# Mutating a minibinder against a DUF2577 domain-containing protein

A phenylalanine on one of the target's strands presents its aromatic ring to the binder. Around it lie a stretch of accessible backbone, a pair of arginines, a glycine-rich loop and a small helix near the N-terminus. The target is a DUF2577 domain-containing protein, and its designed partner is a 77-residue minibinder. All structures and outcomes here come from calculation, with each effect judged by interface scoring and none measured in the lab.

Target sequence: MLDIIKKASLGAVGSTNPVAFSYGTVTVAAPLQIQVDQRFILSGAALVLPESVMESKLEWDGREIVLRRGLEKGDRVLMVRMQGGQSYVVLDRLVDPV

Starting binder: SRFSAFLLDADFDDDEAWVAFNAWANENFARFLRENGPGSISFEDFFDEAIEMFEEELEENGSPEQLAKFKRRLARQ

Structure prediction before any mutation:
């Protein structure tokens, strides 16, 4: 299955892949998919999701209180591509300036 | 074929086809890293090679219309 991409990819491997910031838009919340700029959609192993962008809630008096909502379709996010370009960390959800 | 029949028959004017191509790329990127080790390739380089490979596949086993649609999708980005 992967032999074809391995054969073609060996000619391209060797480029520097420095840390870089990118913007993303959540296209699907579960399972998470994020369109990076206008280039590609990331999912699965390429995404790193810190707890700070996940839903946070607590229970009080039989109620569920949402302290922070999770990522939703349409959310804009700031991302960092890690050195080597194999992982993109979702840093935070972005809002429009007022 | 290295690509699914769905992808080979997909209409890339439709967003579903682009989503499916990207899902394929993400699944195969994960597999590539497992087989070749961390640091073997960046996602961007992998994705670019996947595009070139798929264009070659469409040239051999697809139609000129399918190839043109795929290239049009890439240019709209």
């Amino acid at each position: 299955m992967l032999d074809i991409i391995k054969k073609a990819s060996l000619g391209a491997v060797g480029s520097t892949n420095p840390v870089a910031f990118s913007y993303g838009t959540v296209t699907v919340a579960a399972p998470l998919q994020i369109q990076v700029d206008q280039r590609f959609i990331l999912s699965g192993a390429a995404l790193v999701l810190p707890e700070s962008v996940m839903e946070s809630k607590l229970e009080w008096d039989g109620r569920e209180i949402v302290l922070r909502r999770g990522l939703e379709k349409g959310d804009r996010v700031l991302m960092v591509r890690m050195q080597g370009g194999q992982s993109y960390v979702v840093l935070d959800r972005l809002v429009d300036p007022v | 074929s290295r690509f699914s029949a769905f992808l080979l028959d997909a209409d890339f004017d439709d967003d579903e086809a682009w989503v499916a191509f990207n899902a394929w790329a993400n699944e195969n990127f994960a597999r590539f890293l497992r087989e070749n080790g961390p640091g073997s390739i960046s996602f961007e380089d992998f994705f670019d090679e996947a595009i070139e490979m798929f264009e070659e596949e469409l040239e051999e086993n697809g139609s000129p219309e399918q190839l043109a649609k795929f290239k049009r999708r890439l240019a709209r980005q």

In the starting model, the binder's second helix lies along target residues I41 to S43. The loop that follows meets target N17, G85 and Q86, and the third helix reaches from target F40 to the N-terminal helix. Each variant adds one mutation to the baseline, meaning the best design so far, and is compared with it. Mutations always refer to the binder.

## F43M

F43M scores far below the baseline. In the starting design, F43 on the third helix packs against target F40 and L42, while its backbone hydrogen bonds to that of target G85. With methionine, the complex has no reliably predicted arrangement. A flexible chain may be a poor substitute for a broad, rigid ring here, and phenylalanine stays.

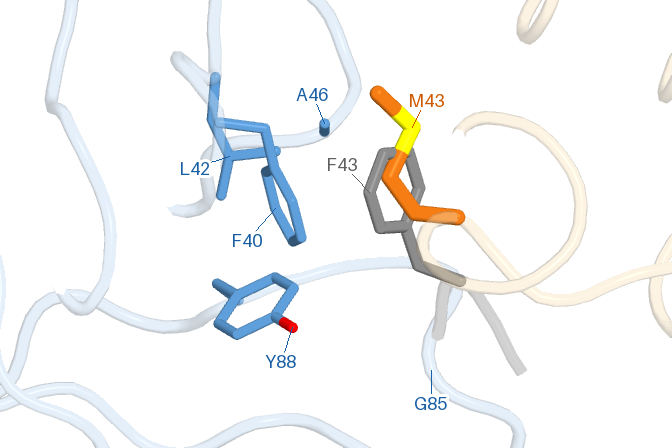
F43M near target F40, L42 and G85, with the old side chain in gray, the new one in orange and target residues in blue. The close-ups each come from a single predicted structure, whose polar contacts are dashed; the discussion ignores those that don't recur across predictions.

## E49W

E49W scores about level with the baseline. Glutamate at this third-helix position rests against target A8, whereas tryptophan finds no consistent partner. Neither the lost contact nor the extra bulk seems to count for much, and the baseline is unchanged.

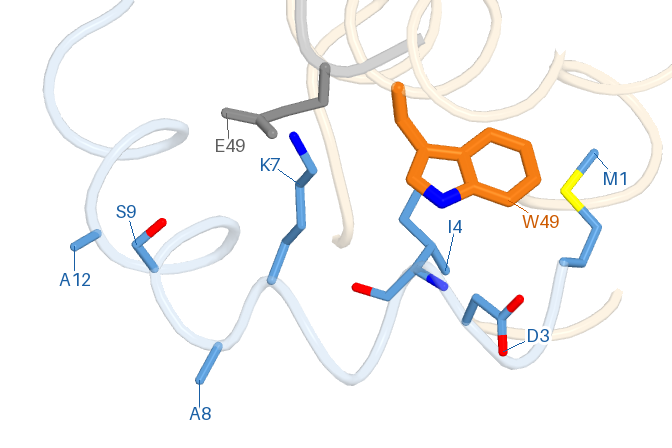
E49W beside the target helix carrying I4, K7 and A8.

## A23L

The predicted effect of A23L is positive. Alanine on the second helix makes no lasting contact, but leucine reaches target Q33, and nearby binder V19 now packs against target I41. The longer hydrophobic side chain probably extends the interface over the strand surface. A23L joins the baseline.

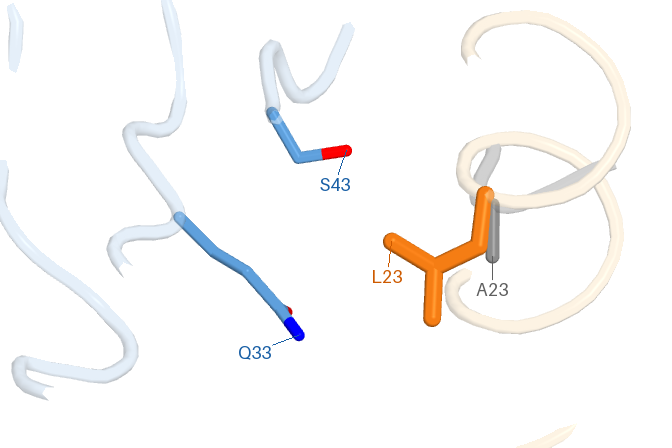
A23L with target Q33 and S43.

## E44R

E44R scores below the baseline. E44, on the third helix, forms salt bridges with target R39 and R81, hydrogen bonds to target Y88 and packs against target R39 and F40. Arginine keeps only the F40 contact. Binder V19 also loses its packing on target I41, as does binder S42 on target N17. A positive charge facing arginines is the likely problem, so glutamate remains.

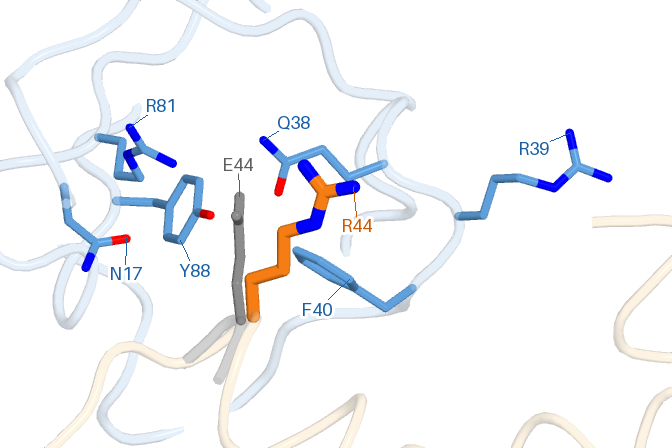
E44R among target R39, F40, R81 and Y88.

## F29W

F29W scores above the baseline. Phenylalanine on the second helix lies against target Q86. Tryptophan preserves that contact and adds target A46, suggesting that its larger ring system usefully spans the two target loops. The baseline now carries A23L and F29W.

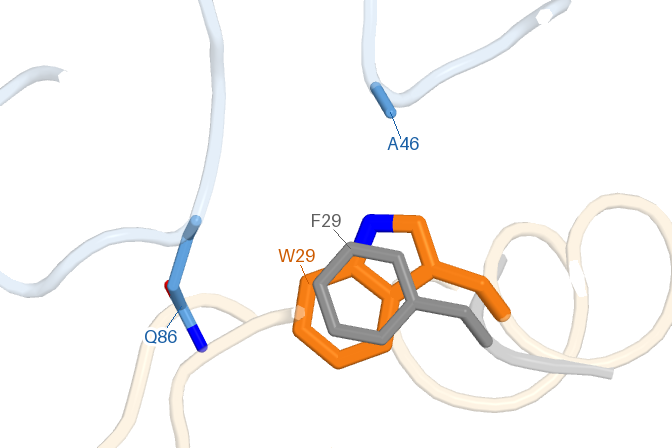
F29W with target A46 and Q86.

## N22V

For N22V, the predicted effect is strongly negative. N22 on the second helix packs against target F40 and I41 and hydrogen bonds to the I41 backbone. Valine's side chain cannot form that bond, and the model no longer places the binder with any certainty. Valine also favors helices poorly, so the bond may be only part of the explanation. Asparagine stays.

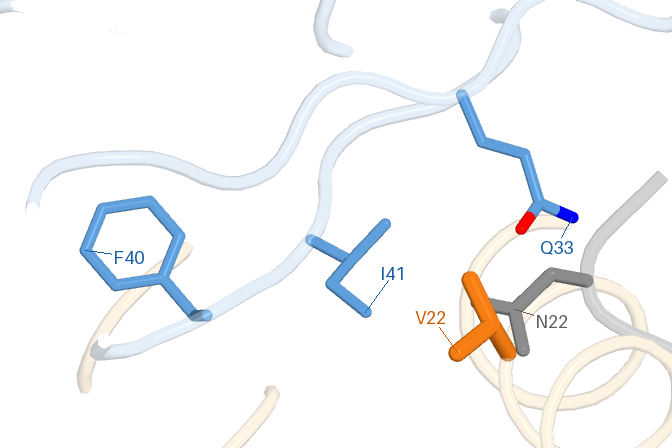
N22V next to target F40 and I41.

## N26D

N26D lands far below the baseline. One helical turn beyond N22, N26 hydrogen bonds to the backbone of target I41 and S43 and packs against target L42 and S43. Aspartate yields no dependable model of the complex. It has nearly the same shape as asparagine, but lacks the amide's hydrogen bond donor and brings a negative charge, both plausible liabilities against backbone. The mutation is dropped.

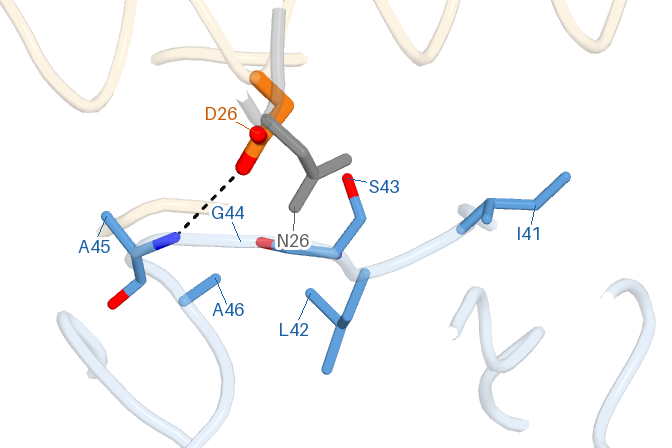
N26D along target I41, L42 and S43.

## N26H

N26H has a large negative predicted effect. Histidine can both donate and accept hydrogen bonds, yet the binder's placement again becomes uncertain. Its ring probably cannot present those groups where asparagine's compact amide meets the backbone of target I41 and S43. The baseline keeps N26.

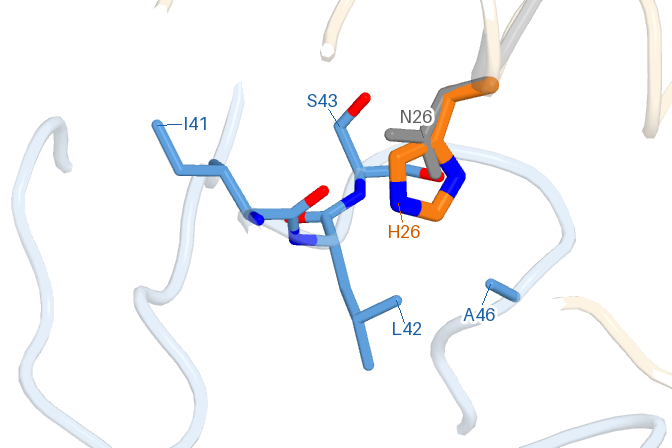
N26H laid onto the earlier design's pose, with target I41, L42 and S43.

## S42N

S42N scores below the baseline. In the loop before the third helix, serine and asparagine both hydrogen bond to target N17 and pack against target N17 and G85. Elsewhere, binder R2 gains a salt bridge with target D3, and binder N28 meets target M1. These contacts do not explain the decline. Serine is retained.

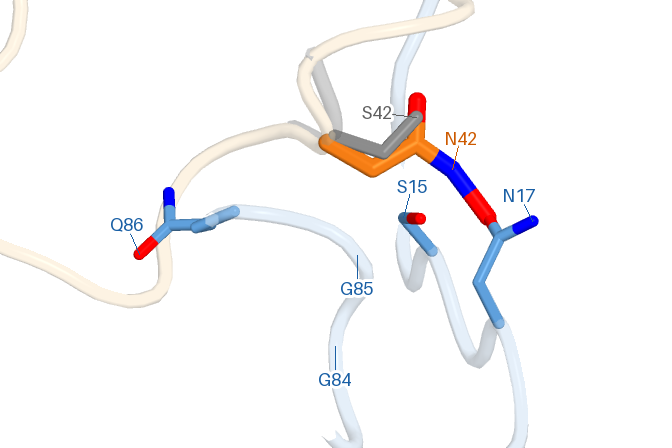
S42N near target N17 and G85, with the old binder laid onto the new pose.

## N26S

N26S falls far below the baseline. Serine hydrogen bonds to target S43 and to the backbone of target S43 and G44, but gives up asparagine's contacts with target I41 and L42. The binder shifts: its N22 loses the bond to target I41, its L23 leaves target Q33, and its W18 and V19 settle into new contacts.

Together with aspartate and histidine, this suggests that position 26 needs both the reach and the bonding pattern of asparagine, which stays.

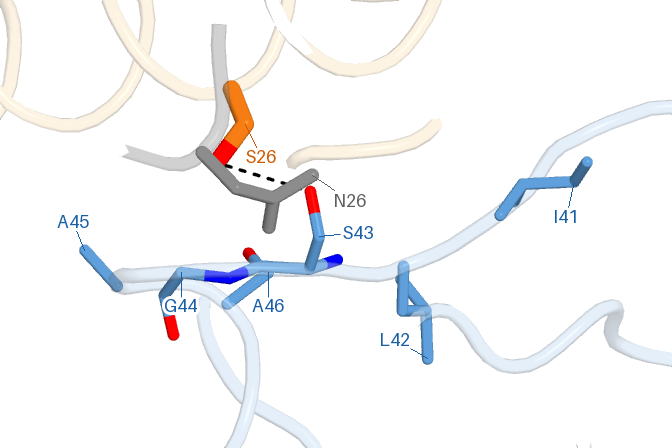
N26S with target I41, L42, S43 and G44.

## F43I

The predicted effect of F43I is strongly negative. Isoleucine keeps the backbone bond to target G85, but trades packing on target F40 and L42 for target A46, Q86, S87 and Y88. Other contacts rearrange, with binder F47 reaching target L42 and binder V19 leaving target I41. As with methionine, hydrophobicity alone seems insufficient, pointing to the shape of the aromatic ring. F43 remains.

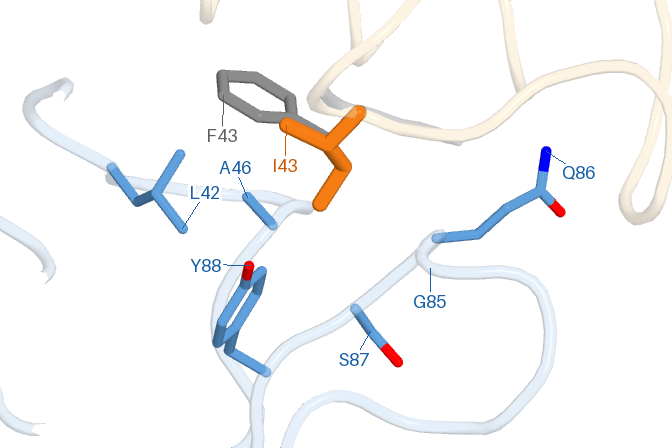
F43I near target L42, A46, G85 and Y88, with the old binder laid onto the new pose.

## N22H

N22H scores far below the baseline. Like asparagine, histidine packs against target F40 and I41 and hydrogen bonds to the I41 backbone. Binder V19 loses its contact with target I41, while binder R2 gains a salt bridge with target D3. These modest changes hardly account for so large a drop, but they show that keeping the hydrogen bond is not enough. The variant is set aside.

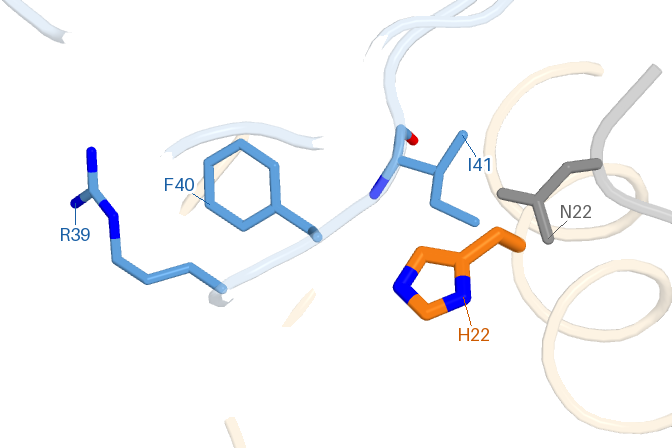
N22H beside target R39, F40 and I41.

## A30V

For A30V, the predicted effect is negative. Alanine and valine at this second-helix position both only graze target A45, but with valine, neighboring binder W29 loses its packing on target A46. The branched side chain may disturb the helix or the seating of the tryptophan. Alanine stays.

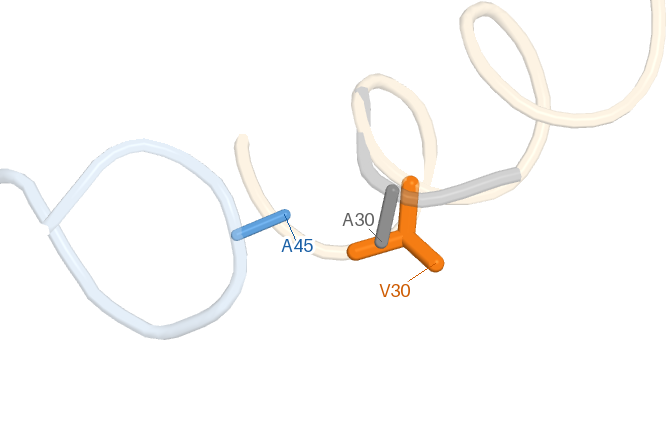
A30V and target A45.

## E49A

E49A scores above the baseline. By this stage, E49 has no consistent target contact, whereas alanine packs against target K7 and A8. Binder I41 also gains target A8 and S9, and binder D45 gains target A12, although binder S42 stops packing on target N17.

A small side chain may let the target's N-terminal helix settle closer, which would fit the lack of benefit from tryptophan. E49A is carried forward with A23L and F29W.

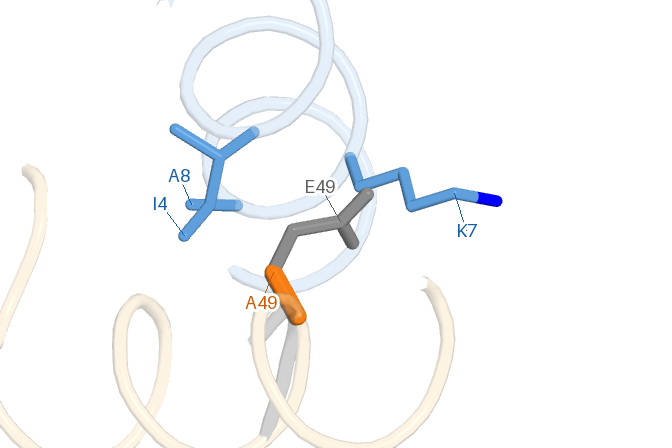
E49A with target I4, K7 and A8, the old binder laid onto the new pose.

## F46K

F46K has essentially no predicted effect. F46 on the third helix packs against target M1 and I4, and lysine keeps neither contact. Binder F32 and I41 also lose packing on the target's N-terminal helix, while binder W29 picks up target A45. The contacts do not make clear why these losses are tolerated. With nothing gained overall, F46 stays.

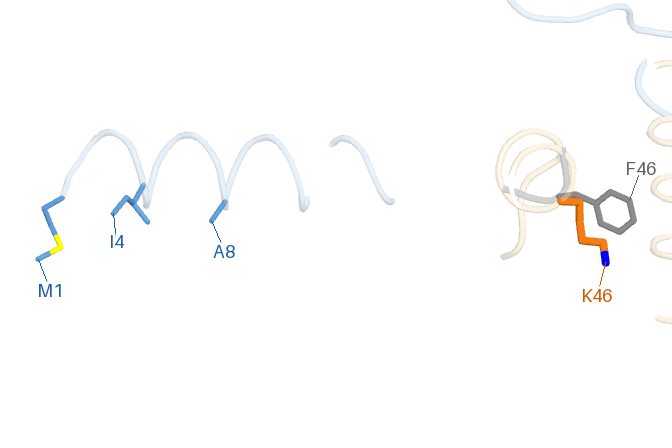
F46K near target M1, I4 and A8.

## A50S

A50S scores much the same as the baseline. Both small side chains only brush target I4 from the third helix, and the added hydroxyl finds no target partner. The baseline keeps alanine.

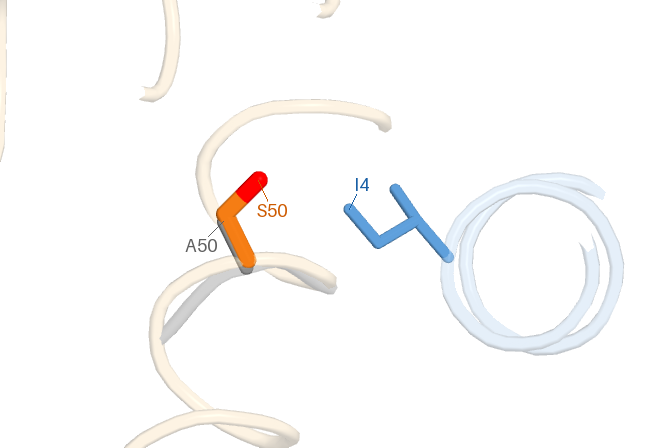
A50S and target I4.

## E52A

The predicted effect of E52A is neutral. Glutamate on the third helix makes only glancing contact with target K7, and alanine packs against it. Despite their opposite charges, the glutamate and lysine form no salt bridge in the model, so there is probably little to lose. The mutation is not kept.

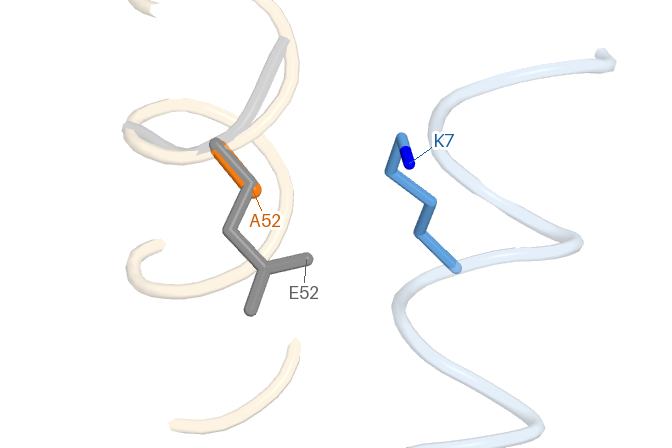
E52A and target K7.

## N22L

N22L scores far below the baseline. Leucine is close to asparagine in size, but cannot hydrogen bond to the backbone of target I41, and no trustworthy binding geometry emerges. Taken with valine and histidine, this suggests a need for both polarity and the amide's compact shape. N22 remains.

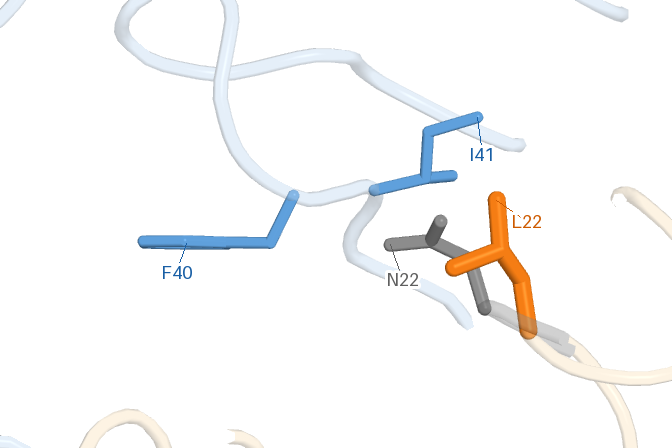
N22L with target F40 and I41.

## The resulting design

The best design combines A23L, F29W and E49A. It scores far above the starting binder, and its interface is predicted with confidence.

Final binder: SRFSAFLLDADFDDDEAWVAFNLWANENWARFLRENGPGSISFEDFFDAAIEMFEEELEENGSPEQLAKFKRRLARQ

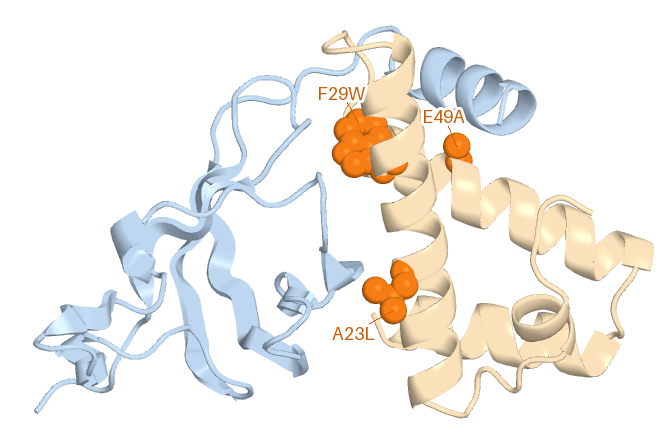
The whole final complex, with the target in pale blue, the binder in pale orange and the side chains that differ from the start as orange spheres.

## What this target wants

The predictions favor an interface built around the target's F40 to S43 segment. Binder N22 and N26 hydrogen bond to its backbone, and binder F43 sets an aromatic ring against target F40 and L42. Every replacement tried at these positions carries a large predicted cost, even when the chemistry looks similar. Beside this core, the models prefer an acidic residue at binder position 44, facing target R39, R81 and Y88, and serine over asparagine at position 42.

The predicted gains lie around the core: leucine at binder position 23 to reach target Q33, tryptophan at 29 to span target A46 and Q86, and a small alanine at 49 against target K7 and A8. Binder positions 46, 50 and 52 tolerate the substitutions tried, without benefit.

The predictions argue against replacing either of the two asparagines, putting an aliphatic side chain at binder position 43, placing a positive charge at 44, or introducing a branched valine at 30.